User: The target is a DUF2147 domain-containing protein from Bacteroidota.

Target sequence: MKRYLILLLVVFASTATRAQNHADKIIGVWLNEEKTTKIEIFKNGSSYSGKVIWLAQLNDVNGNPRLDKNNPDPDKRNQKILGLTIITGLKYSKNKWSGGSIYGPNRGQYANCSLILKSSGELQITVTKGVFSETKIWTKI

Starting minibinder: MELTDEELLEFAGTIVKSLLGEDYLKEFQKENGSVLGDFADDDKEKSDKELAEIMAEFIKRKLAQ

The predicted pose of the binder on its target:
Amino acid sequence: MKRYLILLLVVFASTATRAQNHADKIIGVWLNEEKTTKIEIFKNGSSYSGKVIWLAQLNDVNGNPRLDKNNPDPDKRNQKILGLTIITGLKYSKNKWSGGSIYGPNRGQYANCSLILKSSGELQITVTKGVFSETKIWTKI
Amino acid sequence: MELTDEELLEFAGTIVKSLLGEDYLKEFQKENGSVLGDFADDDKEKSDKELAEIMAEFIKRKLAQ
């Protein structure tokens, strides 16, 4: 009885460790498909988040740092886009990171997102908003 | 209707899906490019209003076939 319980706990712990090691493979810096933004994916508690760490266009047409001026929350409209956390809530299961939210500061809009890490090492991001669903490819930097 | 441009585009897309089918939404996106853009930092070519207008014409064309 006790020997089988110990063996079951070891098997469970080994399986959980292997799944967690794969889940962490998205941690790092990714360049979006349009090559306009670098996103750092990091672990935030039990989920994964992404923040803007680089912009091809750092400044607006007036030479000022670009601001989150279209944010639905008026109190956030003076925050810079650089450094902004735009992806939250991704959770790993069955080779997919799902349940995430992505924020687009240019339009001030949120959508749902999920990720698949391709065997090529590319990150496939699927964005869903209402009836529309689109897939983009991000590359590891 | 007093819909925002975003709501109008969503409404048009719902009509395509309901009347024509999911494959026609994919066909629309192939013809007209990304509807959602790149949320990280997008330079979306067409506004939501413009896309909604194009989608209305797309629906008209497909119903005439």
């Amino acid at each position: 009885m006790k020997r089988y319980l110990i063996l079951l706990l070891v098997v469970f712990a080994s399986t959980a460790t292997r799944a967690q090691n794969h889940a962490d493979k998205i941690i790092g810096v990714w360049l979006n498909e349009e090559k306009t933004t670098k996103i750092e994916i990091f672990k935030n508690g039990s989920s994964y988040s992404g923040k803007v760490i680089w912009l091809a266009q750092l400044n607006d047409v007036n030479g000022n740092p670009r601001l989150d001026k279209n944010n639905p929350d008026p109190d956030k409209r003076n925050q810079k886009i650089l450094g902004l956390t735009i992806i939250t809530g991704l959770k790993y299961s069955k080779n997919k990171w799902s349940g995430g939210s992505i924020y687009g500061p240019n339009r001030g809009q949120y959508a749902n997102c999920s990720l698949i890490l391709k065997s090529s090492g590319e990150l496939q991001i699927t964005v869903t908003k209402g009836v529309f669903s689109e897939t983009k490819i991000w590359t590891k930097i | 209707m007093e819909l925002t441009d975003e709501e109008l585009l969503e409404f048009a897309g719902t009509i395509v899906k309901s009347l024509l089918g999911e494959d026609y939404l994919k066909e629309f996106q192939k013809e007209n490019g990304s509807v959602l853009g790149d949320f990280a930092d997008d330079d979306k070519e067409k506004s939501d209003k413009e896309l909604a207008e194009i989608m209305a014409e797309f629906i008209k064309r497909k119903l005439a076939q």

All structures and binding effects here are computational predictions, with no experimental measurements behind them.

Does Glu6Phe + Asp38Pro + Phe39Leu in the binder help or hurt?

Model: Neither, by prediction, so the starting design remains the running best. Phe6 gives up a salt bridge to target Lys129, and Pro38 a hydrogen bond to target Asn32. Leu39 leaves the target's Tyr103 and Tyr110 for a hydrophobic patch of Ile39, Ile86, Ile102 and Trp138, which may offset those losses.

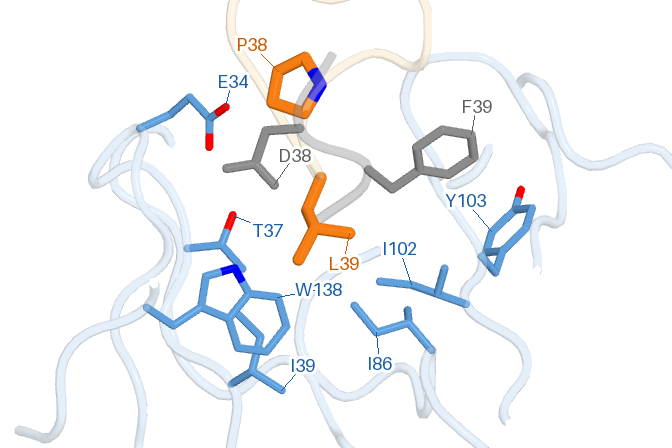
Phe39Leu and Asp38Pro near target Glu34, Ile86 and Trp138, with old side chains gray, new ones orange and target residues blue. Dashes in these pictures mark polar contacts in a single prediction; the text goes by what most predictions agree on, which may be fewer bonds.

User: I'm worried Phe39Leu alone might wreck binding. Should I be?

Model: Yes, binding is predicted to worsen. Phe39 lies against target Ile102, Tyr103, Gly104, Tyr110, Ala111 and Val127. With leucine the binder shifts, and this residue reaches only target Thr37 and Pro105. That broad surface probably suits a flat ring better.

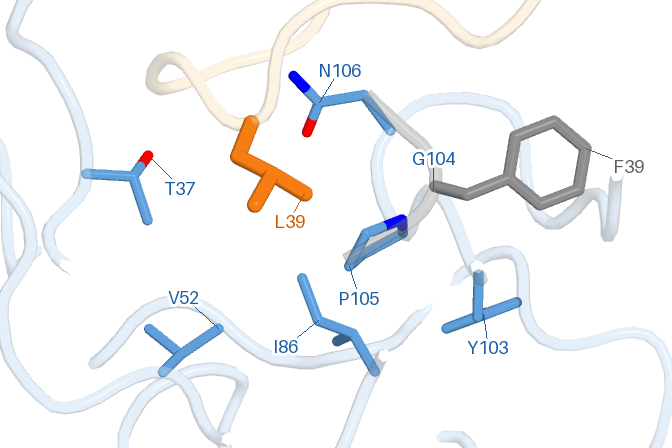
Phe39Leu near target Thr37 and Pro105, with the old binder overlaid on the new pose.

User: Which way does affinity move with Ala40Ile?

Model: Upward, in the prediction. In the binder's loop, Ala40 touches only target Thr37, whereas isoleucine also reaches Asn32, Ile39, Ile86, Ile102 and Trp138. Covering that largely hydrophobic patch likely explains the gain. This becomes the running best.

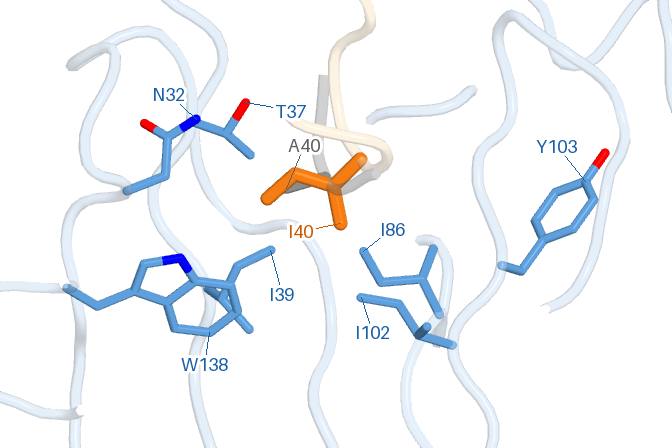
Ala40Ile among target Thr37, Ile39, Ile86, Ile102 and Trp138.

User: Does Ile40Val help or hurt?

Model: Neither, as modelled. Valine loses target Thr37 and Ile39 but keeps Ile86, Ile102 and Trp138, apparently enough of the patch. Ile40 stays.

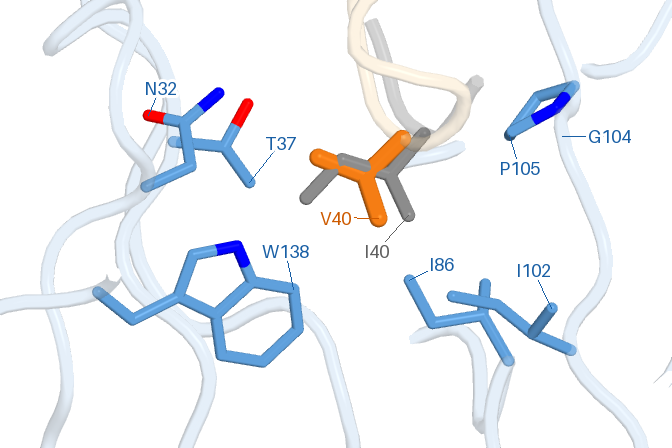
Ile40Val beside target Ile86, Ile102 and Trp138.

User: Should I worry about Lys17Ile + Asp38Glu?

Model: No, predicted binding barely changes, and neither is kept. Ile17 settles against target Val131. Glu38 retains the hydrogen bond to target Asn32 and reaches Lys136, but sits near the acidic Glu33 and Glu34, so added contact and repulsion may cancel.

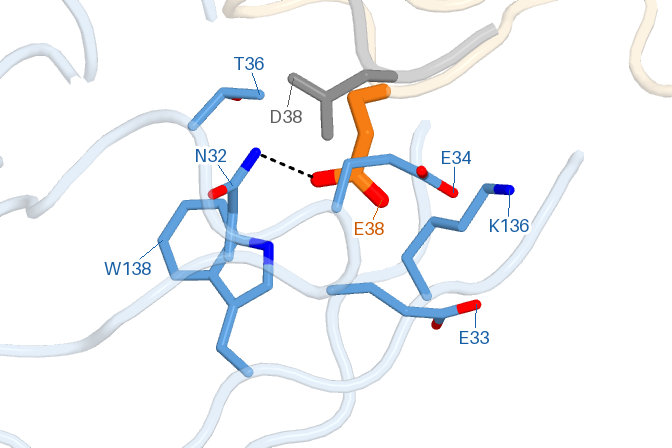
Asp38Glu near target Asn32, Glu33, Glu34 and Lys136.

User: Where does affinity go with Leu9Phe?

Model: Nowhere; it is predicted to stay put. Either side chain on the first helix meets target Phe132, while binder Glu10 trades its hold on target Val131 for a salt bridge to Lys129. Leu9 stays.

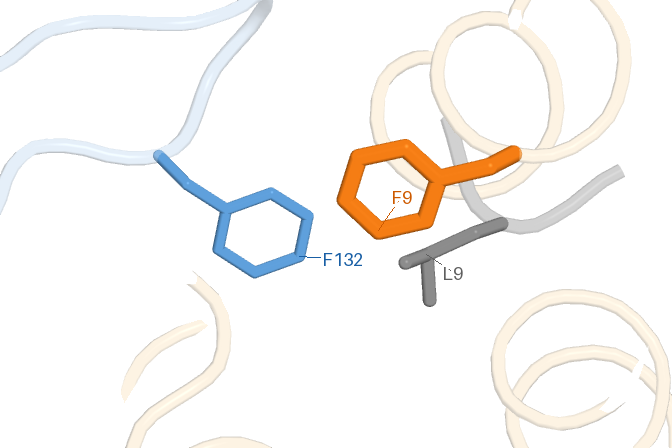
Leu9Phe beside target Phe132.

User: Does Gly37Ala + Met55Glu help or hurt?

Model: It hurts predicted binding badly, although Ala37 gains a backbone hydrogen bond to target Glu134. Glu55 puts a charge against the target's nonpolar Val131 and Phe132, where methionine met Phe132, and losing glycine may strain the binder's loop. Either could be responsible.

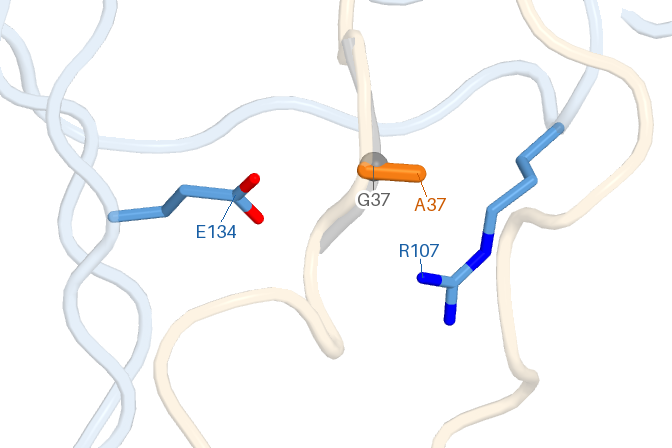
Gly37Ala near target Arg107 and Glu134.

User: Might Leu25Ile + Phe39Val + Asp41Gln damage binding?

Model: Yes, it is predicted to weaken. Ile25 still meets target Phe132, but Val39 keeps only target Ile102 from the ring's broad footprint. Gln41 loses the salt bridge to target Arg66 and hydrogen bonds to Thr36 and Asn106. Both losses plausibly contribute.

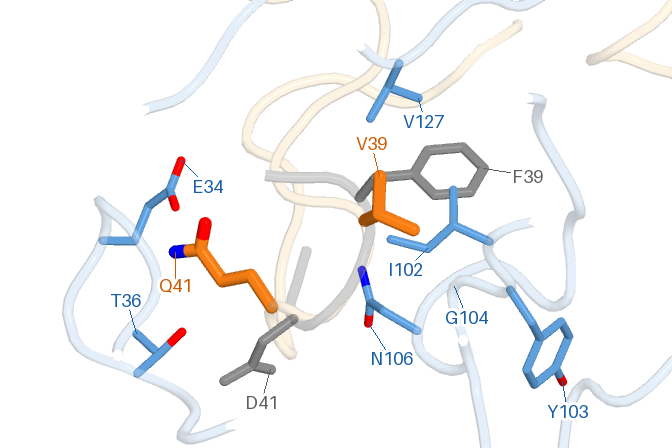
Phe39Val and Asp41Gln near target Thr36, Ile102, Tyr103 and Asn106.

User: Which direction does affinity take with Leu9Ile + Leu36Glu?

Model: Sharply downward, by prediction. Ile9 still touches target Phe132. Glu36 gains a salt bridge to target Arg107 but abandons Val127 and Phe132. Charge may be a poor trade for hydrophobic contact here, though Ile9 could share the blame.

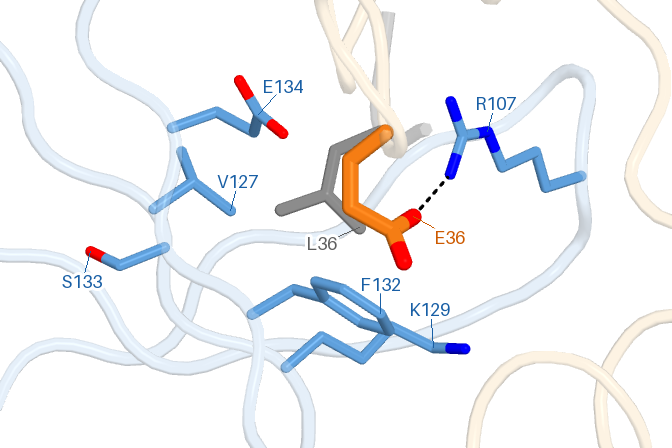
Leu36Glu among target Arg107, Val127, Phe132 and Glu134.

User: Does Asp38Phe + Leu51Asn help or hurt?

Model: It is predicted to hurt. The pose shifts: Phe38 loses the hydrogen bond to target Asn32 and takes over Phe39's usual site, displacing it toward target Lys136 and Trp138. Position 51 has no steady target contact either way, though asparagine might unsettle the binder's third helix.

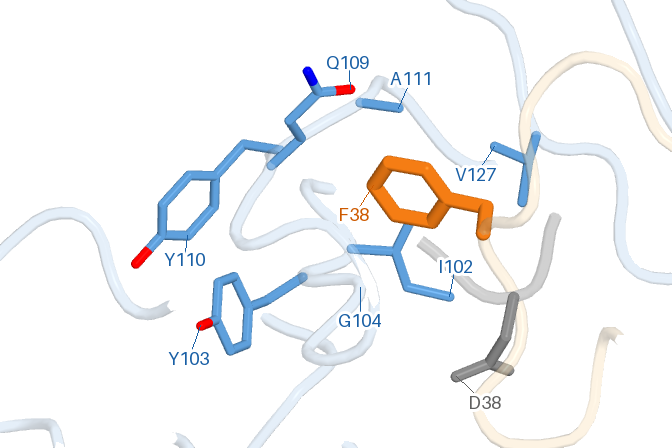
Asp38Phe near target Ile102, Tyr103 and Tyr110, with the old binder overlaid on the new pose.

User: I'm worried about Phe11Ala + Lys44Asn. Should I be?

Model: No, binding is predicted to improve, making this the running best. Lys44 sat against the target's likewise positive Arg107. Asn44 makes no steady contact, and binder Asp48 now forms a salt bridge with that arginine. Relieved repulsion is plausible, but Phe11Ala, which has no lasting target contact, may also contribute.

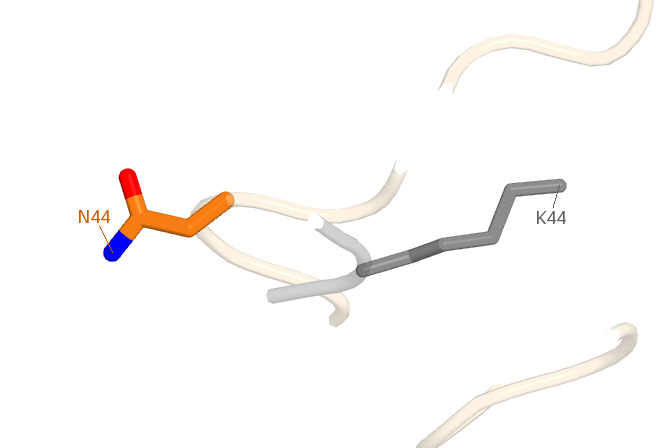
Lys44Asn, with the old binder overlaid on the new pose and no target residue close enough to draw.

User: How does affinity move with Leu36Phe?

Model: Downward, as modelled. The ring still touches target Val127 and Phe132, but leucine's backbone hydrogen bonds to target Arg107 and Glu134 disappear. The extra bulk probably nudges the binder's loop out of position.

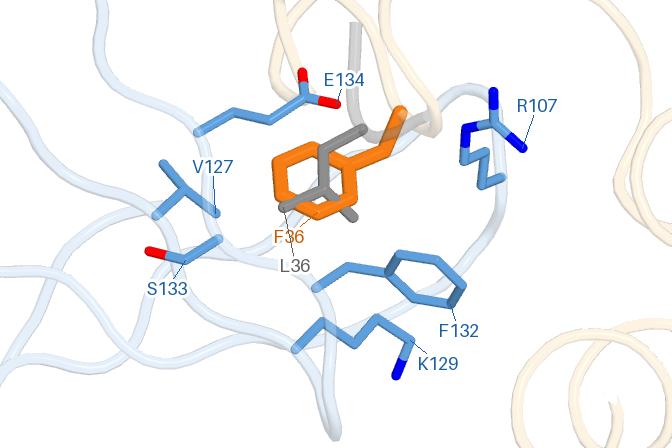
Leu36Phe among target Arg107, Val127, Phe132 and Glu134.

User: Does Thr14Trp + Asp41Asn help or hurt?

Model: It hurts, in the prediction. Trp14 rests on target Val131, which threonine only grazed. Asn41 hydrogen-bonds to target Thr36 and Arg66 but cannot preserve the salt bridge. The missing charge may matter, though the tryptophan's effect is not isolated.

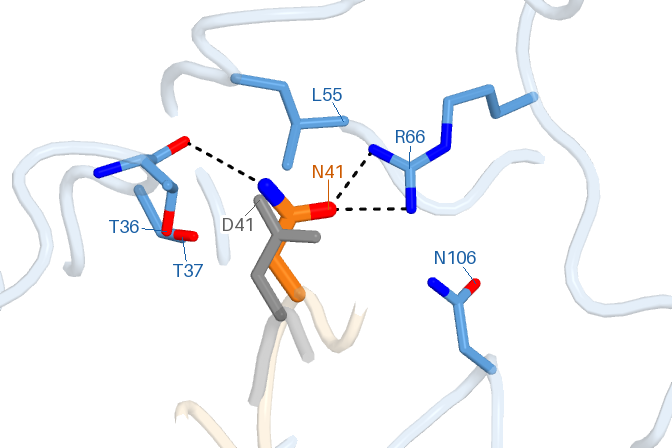
Asp41Asn near target Thr36, Thr37 and Arg66.

User: Could Val16Leu + Met55Val + Ala56Ile wreck binding?

Model: No, predicted binding strengthens, and this becomes the running best. Val55 keeps methionine's contact with target Phe132, while positions 16 and 56 have no steady target contact. Binder Tyr24 now touches target Val131 and hydrogen-bonds to its backbone. The helices may be repacking, but no single mutation can be credited.

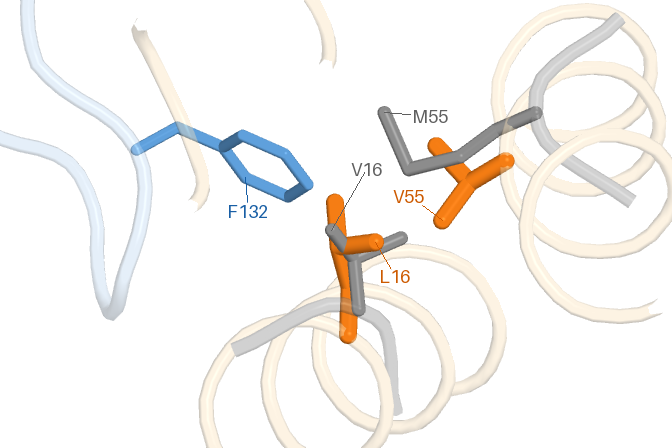
Met55Val and Val16Leu, shown with target Phe132.

User: Which way does affinity go with Leu9Ile + Asp41Ala?

Model: Far downward, by prediction. Ala41 retains only a backbone hydrogen bond to target Arg66, losing the salt bridge and the bonds to Thr36 and Thr37. Ile9 still meets target Phe132, but it appeared in an earlier steep drop too, so both mutations are suspect.

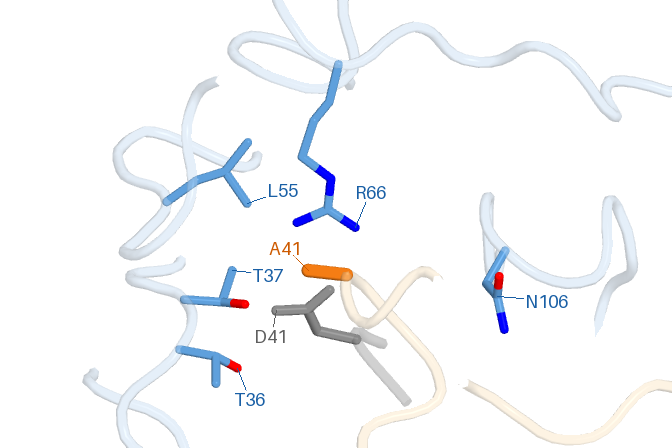
Asp41Ala near target Thr36, Thr37 and Arg66.

User: Does Leu25His + Asn44Ser help or hurt?

Model: It hurts greatly, as modelled. His25, on the second helix, loses leucine's contact with target Phe132, and binder Tyr24 no longer rests on target Val131. Asn44 was hardly engaged, so the lost hydrophobic contact is the likelier cause.

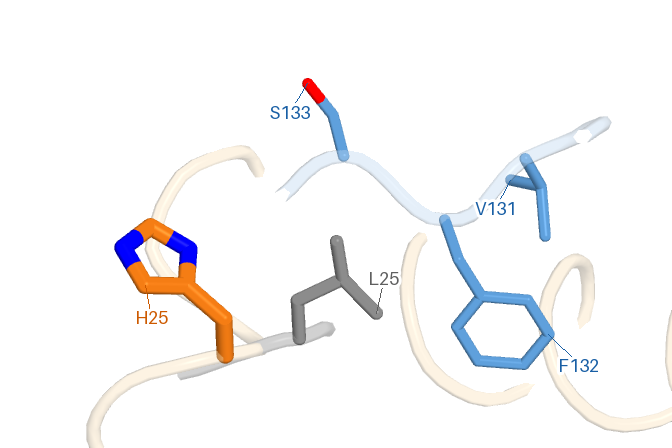
Leu25His near target Val131, Phe132 and Ser133.

User: Should Gly13Val + Ile40Gly worry me?

Model: Yes, predicted binding is far worse, and the mutant has no reliable pose from which to read contacts. Gly40 removes the side chain covering target Ile86, Ile102 and Trp138, while Val13 might crowd target Val131 and Phe132, which glycine just skimmed.

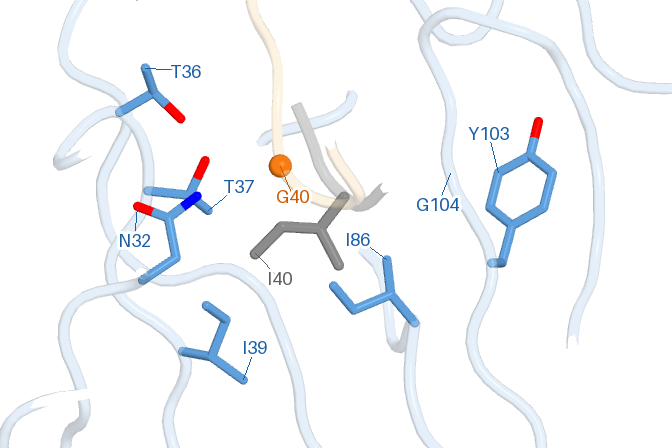
Ile40Gly near target Thr37, Ile39 and Ile86.

User: Where does affinity move with Leu25Asn + Asp38His + Phe39Met?

Model: Steeply downward, in the prediction. Asn25 swaps target Phe132 for a hydrogen bond to Ser133's backbone, His38 loses target Asn32, and Met39 leaves the ring's site for target Lys129. New polar contacts apparently cannot replace the hydrophobic ones.

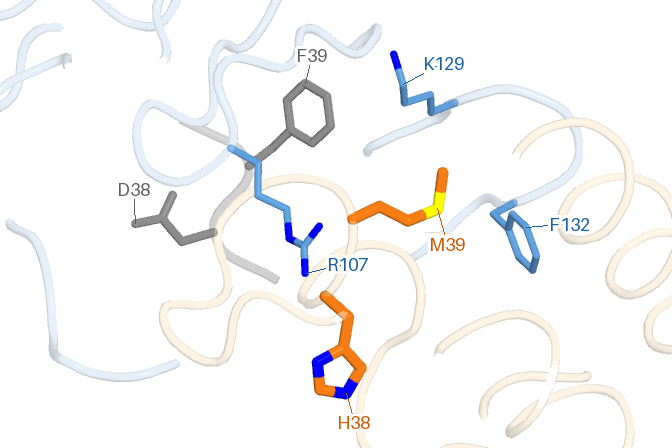
Phe39Met and Asp38His near target Arg107, Lys129 and Phe132, with the old binder overlaid on the new pose.

User: Which design is best overall, and what does this target want?

Model: The best carries Phe11Ala + Val16Leu + Ala40Ile + Lys44Asn + Met55Val + Ala56Ile and is predicted to bind far better than the start.

Final sequence: MELTDEELLEAAGTILKSLLGEDYLKEFQKENGSVLGDFIDDDNEKSDKELAEIVIEFIKRKLAQ

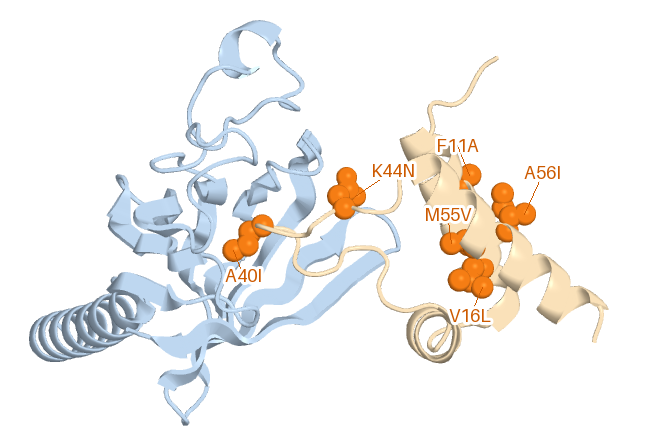
The final complex, with the target pale blue, the binder pale orange and side chains changed from the start as orange spheres.

The predictions favor a binder loop with three hydrophobic anchors. Phe39 spreads across the target strands around Tyr103 and Tyr110, isoleucine or valine at 40 covers target Ile86, Ile102 and Trp138, and Leu36 meets target Val127 and Phe132 while its backbone bonds to Arg107. Beside them, Asp41 supplies a negative charge for target Arg66.

On the binder's helices, they favor nonpolar side chains around target Phe132: leucine or phenylalanine at 9, Leu25 and Val55. Binder Glu10 and Tyr24 hydrogen-bond to the backbone of target Val131.

They disfavor phenylalanine at 36 and generally disfavor replacing Phe39. On evidence from combined mutations, it also seems best to avoid polar residues at 25, 36 and 55, isoleucine at 9, glycine at 40, a neutral residue at 41, and positive charge at 44 beside target Arg107.